# A minibinder meets a mycothiol-dependent enzyme

Our target is an Actinomycetes enzyme of the mycothiol-dependent maleylpyruvate isomerase family, or possibly one domain of it: MEQFAHGQDIADALGTRLERGASMAHLVVFAVLTRDFGYQSRGLTPPAEEFRFEITGPSGEVWAYGPEDAEQRVSGPAEDFCLLVTRRRHRDDLAVTATGSLADHWLDVAQAYRGPAGPGRQPGQFARVTV

And here is our starting design, a minibinder of 94 residues: NSSSKSLFRFLDAFDELIEAFDEELEEGAETMSPEEFEEWAEEAMEERLEEIREAAADFGLSPEMAEFFAQIAKSMILFIIAEYVEYLEEEAEQ

Co-folded model of the target and the binder:
């Protein structure tokens, strides 16, 4: 019983991690498909140019969307990209990078939801404050 | 246009369900240890995912699309839960 419980706990933890990784693929695709939500929620005109997204999944596989030769490009780890588009982390705290001024601005407005942007997260918002 | 309106209305409901659950998670995080919170939150998440599937069906989305949005929601919620767990673990160390 005890050894079985330990083995099951390890399998459960690994399964949960794999399931989180798999669910990120859905959110990444959704964020790419809804690139324009962040502009629209702010009353801005979305760029006419297409962006290239190259997002590295949890296994190291690159998930790529958009034209290979696009000048406007966004890349980074999937976990960081998901935090960006749900506005749970400021871009300064993430390893998501952009090429091109339009893609760079998108990092400030990205959101994978239709509603108001809200205040968002500040740089270092979840960093420990020394007292 | 009419199918676009149904999708937009579902997306608004989707956003509201996620936001409401985030508020519920914030309240739970005020009263629980990191371990208690994570276990509770993951169970509560499954109920919210079912609500999202039901909302999608109510707005006329196919079962495939309902599951697609449930998986998107799951990803969003798991990041929110992880954020609260990390915060609680850091508080416990202080």
């Amino acid at each position: 019983m005890e050894q079985f419980a330990h083995g099951q706990d390890i399998a459960d933890a690994l399964g949960t991690r794999l399931e989180r990784g798999a669910s990120m693929a859905h959110l990444v695709v959704f964020a790419v498909l809804t690139r324009d939500f962040g502009y629209q929620s702010r009353g801005l005109t979305p760029p006419a140019e297409e962006f290239r997204f190259e997002i590295t999944g949890p296994s190291g596989e690159v998930w790529a969307y958009g034209p290979e030769d696009a000048e406007q490009r966004v890349s980074g780890p999937a976990e960081d990209f998901c935090l960006l588009v749900t506005r749970r982390r400021h871009r300064d705290d993430l390893a998501v990078t952009a090429t091109g001024s339009l893609a760079d601005h998108w990092l400030d407005v990205a959101q994978a939801y239709r509603g108001p942007a809200g205040p968002g997260r500040q740089p270092g918002q979840f960093a420990r404050v020394t007292v | 246009n009419s199918s676009s309106k149904s999708l937009f209305r579902f997306l608004d409901a989707f956003d509201e369900l996620i936001e409401a659950f985030d508020e519920e998670l914030e309240e739970g995080a005020e009263t629980m240890s990191p371990e208690e919170f994570e276990e509770w939150a993951e169970e509560a998440m499954e109920e919210r995912l079912e609500e999202i599937r039901e909302a999608a069906a109510d707005f006329g989305l196919s079962p495939e699309m309902a599951e697609f949005f449930a998986q998107i929601a799951k990803s969003m919620i798991l990041f929110i839960i992880a954020e609260y767990v990390e915060y609680l673990e850091e508080e416990a160390e202080q």

Let's begin with the site. The binder's helix 3 lies across a largely nonpolar surface that includes the target's Met24, Leu27, Phe30, Cys82 and Leu83, bordered by Ser23 and His26. Its acidic residues meet the target's Arg88 and Arg89. The binder's helix 1 reaches a target loop carrying Tyr113 and Arg114.

The structures, and every judgment of whether binding rises, falls or holds, are computed rather than measured. Each mutant is built from, and compared with, the best design so far, which I'll call the reference.

## Helix 1 and the middle of helix 3

With D15H+S75A, predicted binding improves. The binder's Asp15 rests against the target's Tyr113 and hydrogen-bonds to the backbone of Arg114 and Gly115; His15 keeps only the Tyr113 contact. Ala75, like the serine before it, sits against the target's Ser23 and Leu27. The binder shifts, bringing its Ile72 onto that leucine and its Lys74 onto that serine. Shedding a hydroxyl beside a leucine may help, but we can't divide the credit. Both mutations go into the new reference.

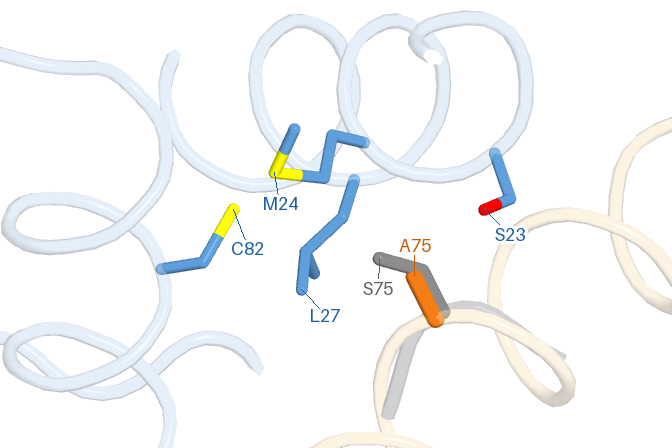
Here is S75A, old side chain gray and new one orange, with the target's Ser23, Met24, Leu27 and Cys82 in blue. Each close-up shows one of several predicted models, with close polar atoms joined by dashes; the text goes by what most predictions agree on, which may be fewer bonds.

We can label F8D+I80T as affinity-reducing in the prediction. The binder's Phe8 lies against the target's Arg114, and Asp8 keeps that contact while adding a salt bridge and a backbone hydrogen bond. Thr80 retains isoleucine's contact with the target's Arg88 and adds a hydrogen bond too. Polar groups must give up water to form such bonds, so perhaps the gains don't repay the loss of nonpolar surface. We keep neither mutation.

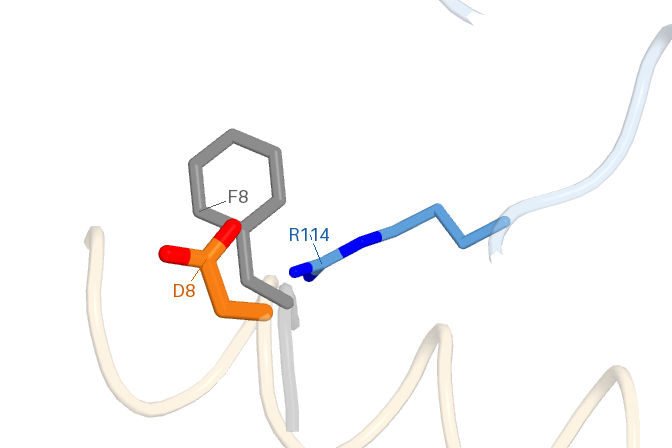
F8D appears beside the target's Arg114.

Think of M76I as a predicted downgrade to binding. The binder's Met76 touches the target's Leu27 and Ala112. Isoleucine keeps Leu27 but trades Ala112 for Thr86, while the binder's Phe68 picks up the target's Phe30. A long, flexible side chain probably fits here better than one branched near the backbone, and methionine stays.

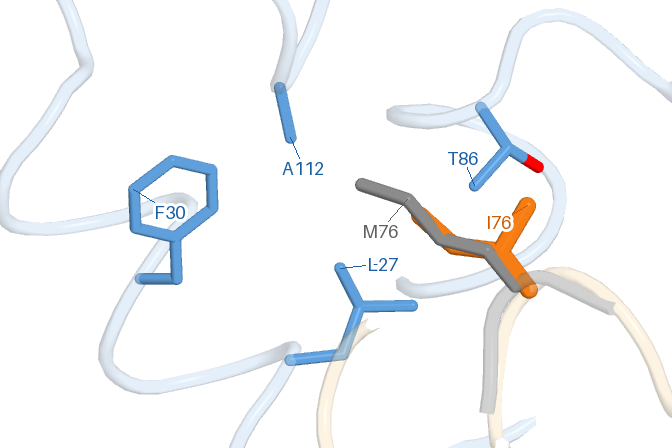
M76I is shown among the target's Leu27, Phe30, Thr86 and Ala112.

Put F8H+Q71T on the binder, and modelled binding is far down against the reference. His8 keeps the contact with the target's Arg114 and adds a backbone hydrogen bond. Thr71 touches the target's His26, as glutamine does, and also Ser23, which the binder's Lys74 now leaves. These small rearrangements don't explain so large a drop. We discard the pair without knowing which mutation to blame.

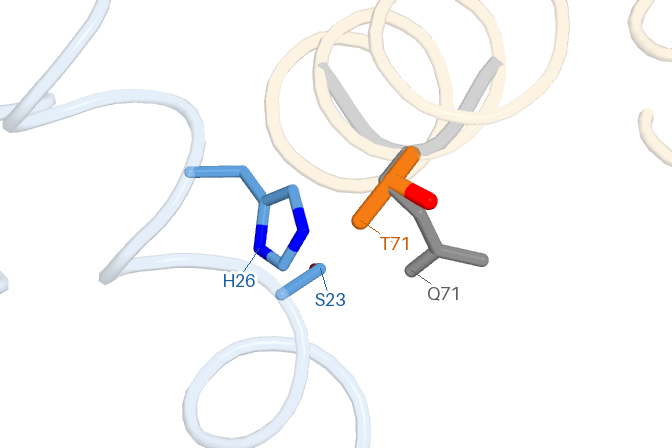
Q71T is shown with the target's Ser23 and His26, the old binder overlaid on the new pose.

The computed verdict on D12Y is greatly reduced binding. The binder's Asp12 forms a salt bridge with the target's Arg114, whereas tyrosine finds no lasting partner. The binder's His15 now leans on that arginine, evidently without making up the loss. Since this is a single mutation, we can reasonably infer that the charge pair matters, and we keep Asp12.

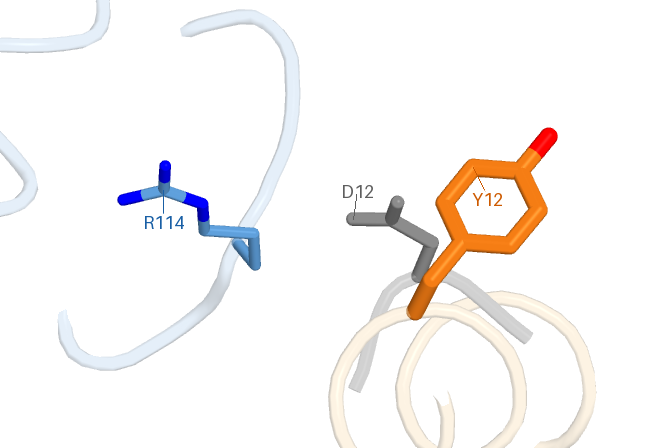
D12Y appears with the target's Arg114.

## Along helix 3, from the target's His26 to its Arg89

When it comes to F79H, predicted binding suffers badly. The binder's Phe79 nestles among the target's Met24, Glu79, Cys82 and Leu83. With histidine there, the binder can't be placed reliably, so we have no new contacts to read. A polar ring is plausibly a poor match for this mostly greasy patch. The reference stands.

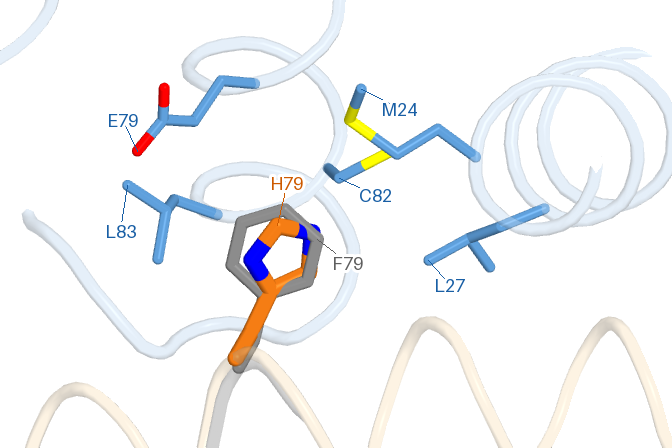
F79H is laid onto the earlier pose, among the target's Met24, Leu27, Glu79, Cys82 and Leu83.

F68H+M76V goes down as strongly affinity-reducing in the calculation. The binder's Phe68 rests on the target's His26; in the shifted complex, His68 only grazes that residue, Leu14 and Gly15. Valine at binder position 76 keeps the target's Leu27 and swaps Ala112 for Thr86, just as isoleucine does. Either mutation could loosen the nonpolar packing, and neither is carried forward.

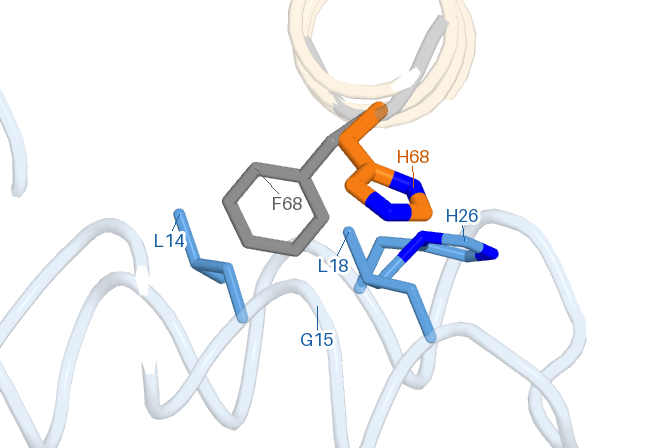
F68H is shown with the target's Leu14, Gly15, Leu18 and His26, the old binder overlaid on the new pose.

Consider M76A+F79R a severe downgrade to expected binding. No trustworthy arrangement of the complex emerges. Alanine lacks methionine's reach toward the target's Leu27 and Ala112, and arginine brings a charge to where phenylalanine meets the target's Cys82 and Leu83. You might hope the target's Glu79 would welcome that charge, but we see no sign of a rescue. We leave this pair behind.

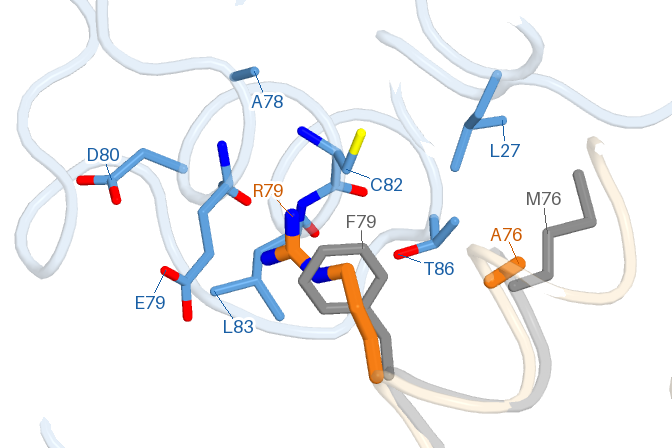
M76A+F79R is laid onto the earlier pose, near the target's Leu27, Glu79, Cys82, Leu83 and Thr86.

With E83D on the binder, computed binding is up against the reference. In that reference, the binder's Glu83 forms salt bridges with the target's Arg88 and Arg121 and touches Phe126. Aspartate, one methylene shorter, pairs with Arg88 and Arg89 as the binder repositions. The shorter arm may hold the same charge more neatly by these neighboring arginines, with less flexibility to lose. Asp83 joins His15 and Ala75 in our reference.

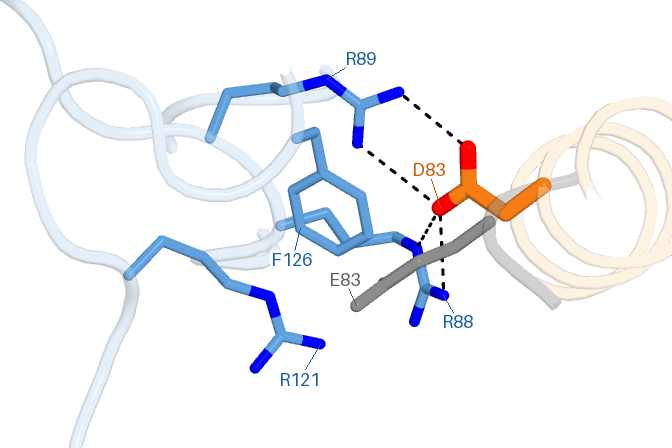
E83D is shown with the target's Arg88, Arg89, Arg121 and Phe126.

For K74R+I80R, the verdict is much weaker predicted binding. In the reference, Lys74 touches the target's Ser23 and Ile80 lies against the target's Arg88; the mutant has no dependable placement. I'd suspect repulsion between the new Arg80 and that target arginine, although this pair alone can't establish it. Both mutations are dropped.

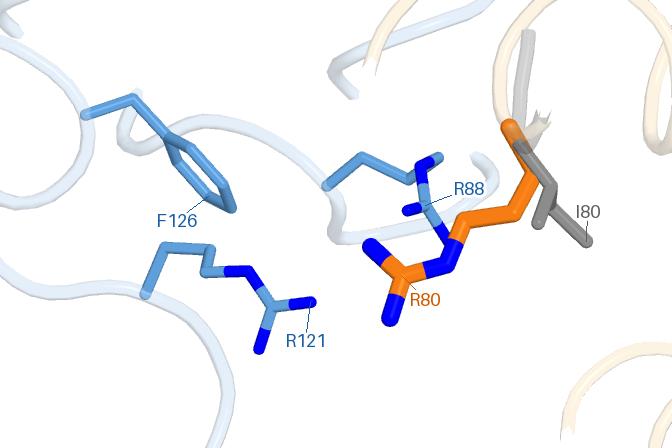
I80R is laid onto the earlier pose, beside the target's Arg88, Arg121 and Phe126.

As for Q71N, modelled binding suffers. Asparagine preserves glutamine's contact with the target's His26 and adds a hydrogen bond to it, while the binder moves. Perhaps accommodating the shorter side chain compromises the fit elsewhere. Notice again that an extra hydrogen bond doesn't guarantee a better design. Gln71 stays.

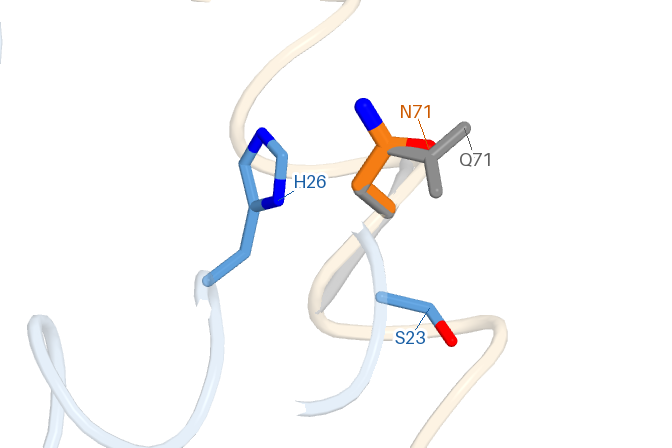
Q71N is shown with the target's Ser23 and His26, the old binder overlaid on the new pose.

## Around the target's Ser23, Leu27 and Leu83

We can mark F79L as roughly affinity-neutral in the prediction. The binder shifts, and leucine holds on to the target's Cys82 and Leu83 while giving up Met24 and Glu79. Set beside the histidine mutant, this suggests that nonpolar bulk matters more here than an aromatic ring. With no clear gain, the reference is unchanged.

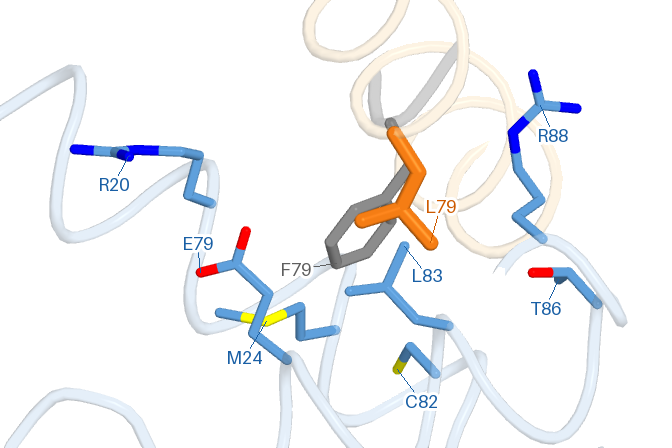
F79L appears amid target residues including Met24, Glu79, Cys82 and Leu83.

Think of K74R as about neutral for expected binding. Arginine keeps both lysine's positive charge and its contact with the target's Ser23, despite some movement of the binder. We don't adopt it, but it points to I80R as the likelier source of trouble in K74R+I80R.

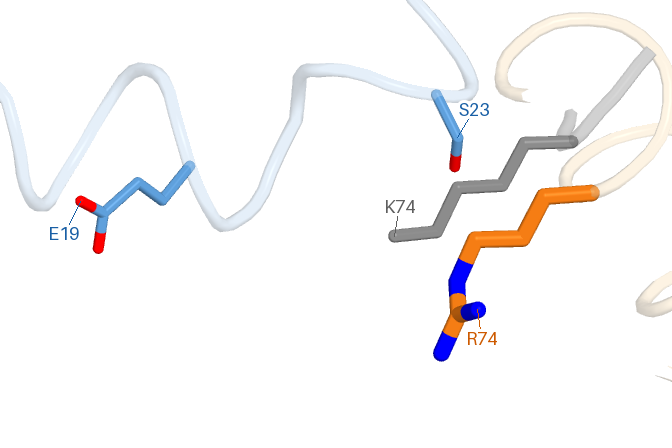
K74R is shown with the target's Glu19 and Ser23.

Put L78E+F79L on the binder, and predicted binding is essentially flat against the reference. The binder's Leu78 lies against the target's Arg20, whereas Glu78, in a shifted pose, merely brushes Arg20 and Ser23 without forming a salt bridge. Leu79 again retains the target's Cys82 and Leu83. Since F79L alone fares similarly, position 78 seems tolerant, at least in this setting. We stay with the reference.

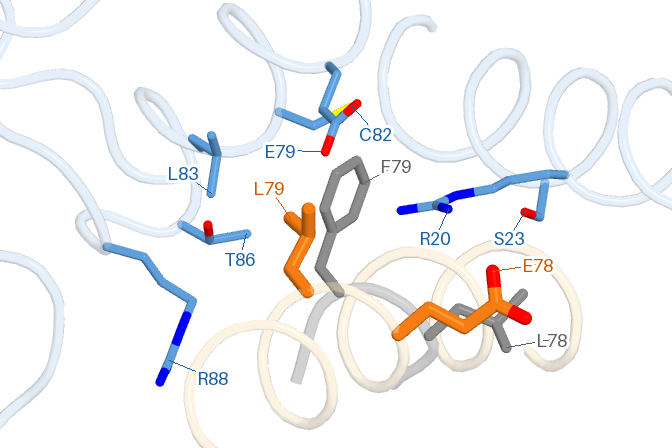
L78E+F79L appears with target residues including Arg20, Ser23, Cys82 and Leu83.

The verdict on L78E+E90M is sharply reduced binding, as computed. Glu78 loses leucine's contact with the target's Arg20 and only skims Ser23. Binder position 90 has no stable contact as either glutamate or methionine. The pose changes, and the binder's Met76 gains the target's Phe30. The previous mutant casts suspicion on E90M or on the combination, but the contacts don't account for the size of the loss. Neither mutation is kept.

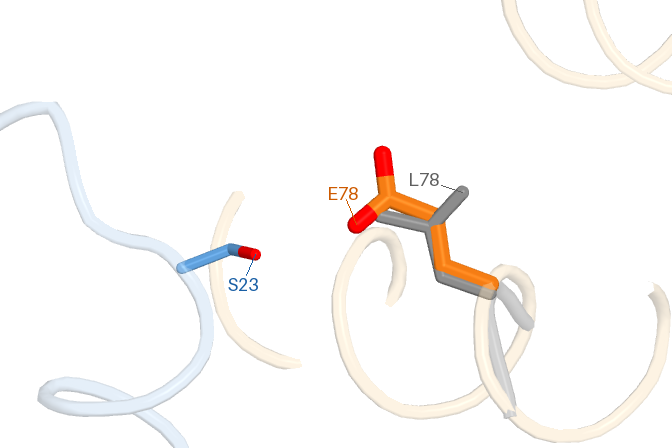
L78E is shown near the target's Ser23, the old binder overlaid on the new pose.

In the case of F79H+E90L, expected binding suffers heavily. The reference has Phe79 seated by the target's Cys82 and Leu83, and no steady partner for Glu90; the mutant can't be positioned with any confidence. Histidine alone has that effect in an earlier reference, so it may be explanation enough, and we learn little about Leu90. We set both aside.

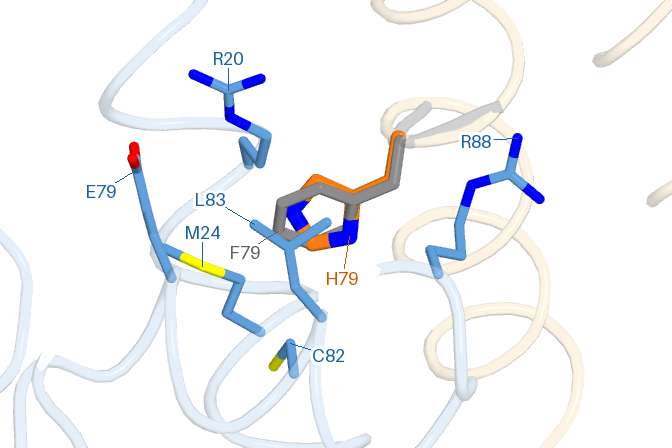
F79H is laid onto the earlier pose, near target residues including Met24, Glu79, Cys82 and Leu83.

Our label for M76G is strongly affinity-reducing, by prediction. The binder's Met76 presses against the target's Leu27, which glycine hardly reaches. The binder shifts and its Tyr87 finds the target's Val129, apparently to little benefit. Glycine probably leaves a gap and may also destabilize the helix, so we keep methionine.

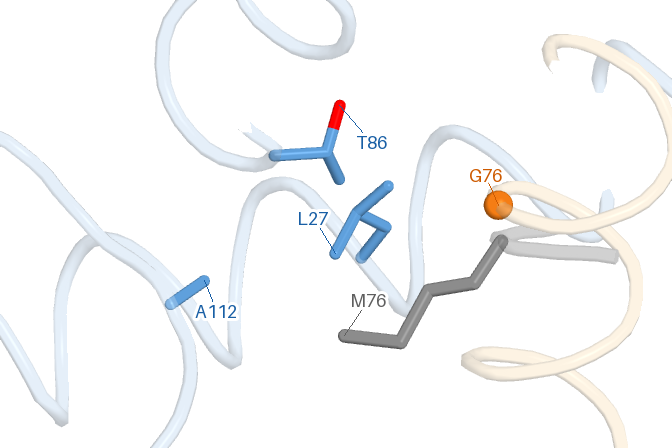
M76G is shown with the target's Leu27, Thr86 and Ala112.

Regard A75L+F79V as a major downgrade to modelled binding. We get no reliable structure for the complex. The binder's Ala75 already touches the target's Ser23 and Leu27, so leucine may crowd them, while valine may be too short to replace phenylalanine against the target's Cys82 and Leu83. We can't separate these possibilities, and the reference holds.

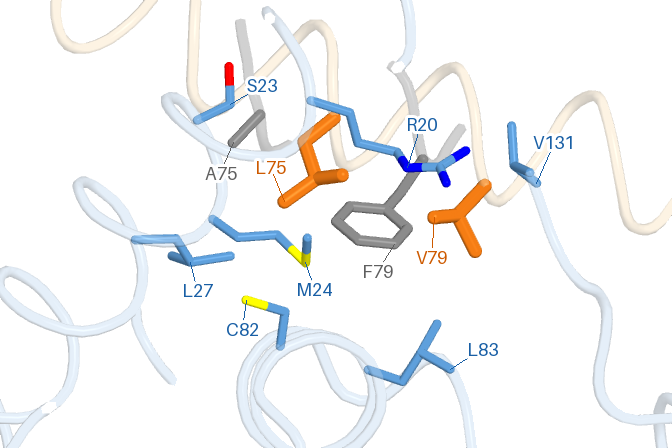
A75L+F79V appears with target residues including Ser23, Leu27, Cys82 and Leu83.

With I72V+F79L on the binder, predicted binding is up against the reference. Val72 touches the target's His26, Leu27 and Phe30, just as isoleucine does, and Leu79 keeps the target's Cys82 and Leu83 while releasing Met24 and Glu79. The binder resettles, and its Phe68 and Met76 both gain the target's Phe30. Because F79L alone is about neutral, I72V appears to make the difference, at least alongside Leu79, perhaps by letting its neighbors move closer. We carry both forward.

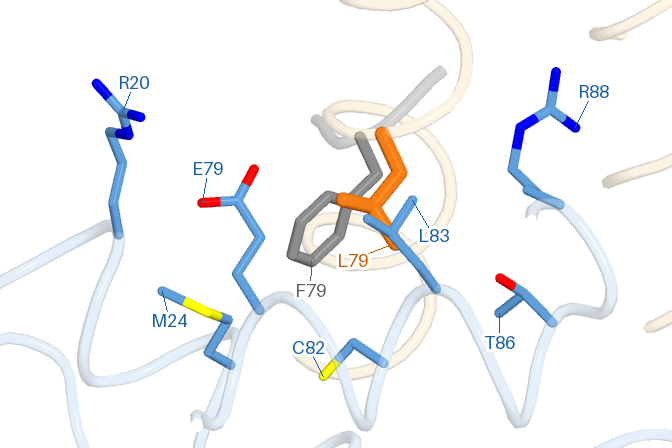
F79L is shown among target residues including Met24, Glu79, Cys82 and Leu83.

## The interface as a whole

Our best design is therefore D15H+I72V+S75A+F79L+E83D. It has a confidently modelled interface and is predicted to bind far better than the starting design.

Here is its sequence: NSSSKSLFRFLDAFHELIEAFDEELEEGAETMSPEEFEEWAEEAMEERLEEIREAAADFGLSPEMAEFFAQVAKAMILLIIADYVEYLEEEAEQ

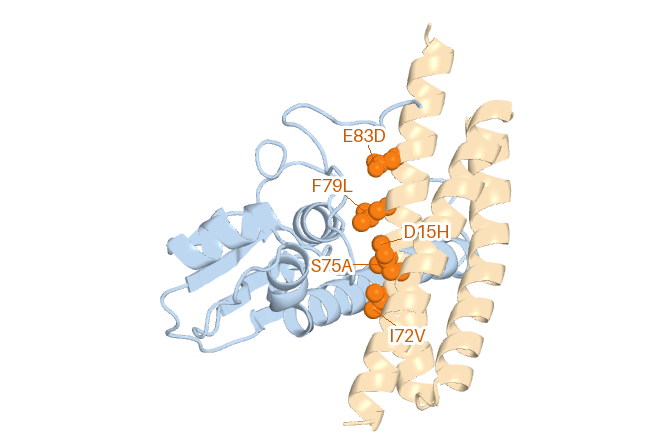
The whole final complex shows the target in pale blue and the binder in pale orange, with side chains that differ from the start as orange spheres.

So what does this target want? The predictions favor a closely fitted nonpolar face on the binder's helix 3. Val72, Ala75 and the long, unbranched Met76 cover the target's Leu27, while the binder's Phe68 and Phe69 meet its partner's Phe30. Binder position 79 does best with leucine or phenylalanine against the target's Cys82 and Leu83.

Around that core, the predictions favor the binder's Asp12 opposite the target's Arg114, and aspartate over glutamate at binder position 83, opposite Arg88 and Arg89. They support keeping the binder's Gln71 and, less certainly, Phe8 and Ile80, which are changed only in pairs. Position 74 accepts lysine or arginine.

On the binder, they argue against histidine at 79, shortening or branching at 76, and losing the acid at 12. Paired mutations also cast doubt on bulk at 75 and positive charge at 79 or 80. Above all, the predictions favor side chains of the right size and polarity over extra hydrogen bonds for their own sake.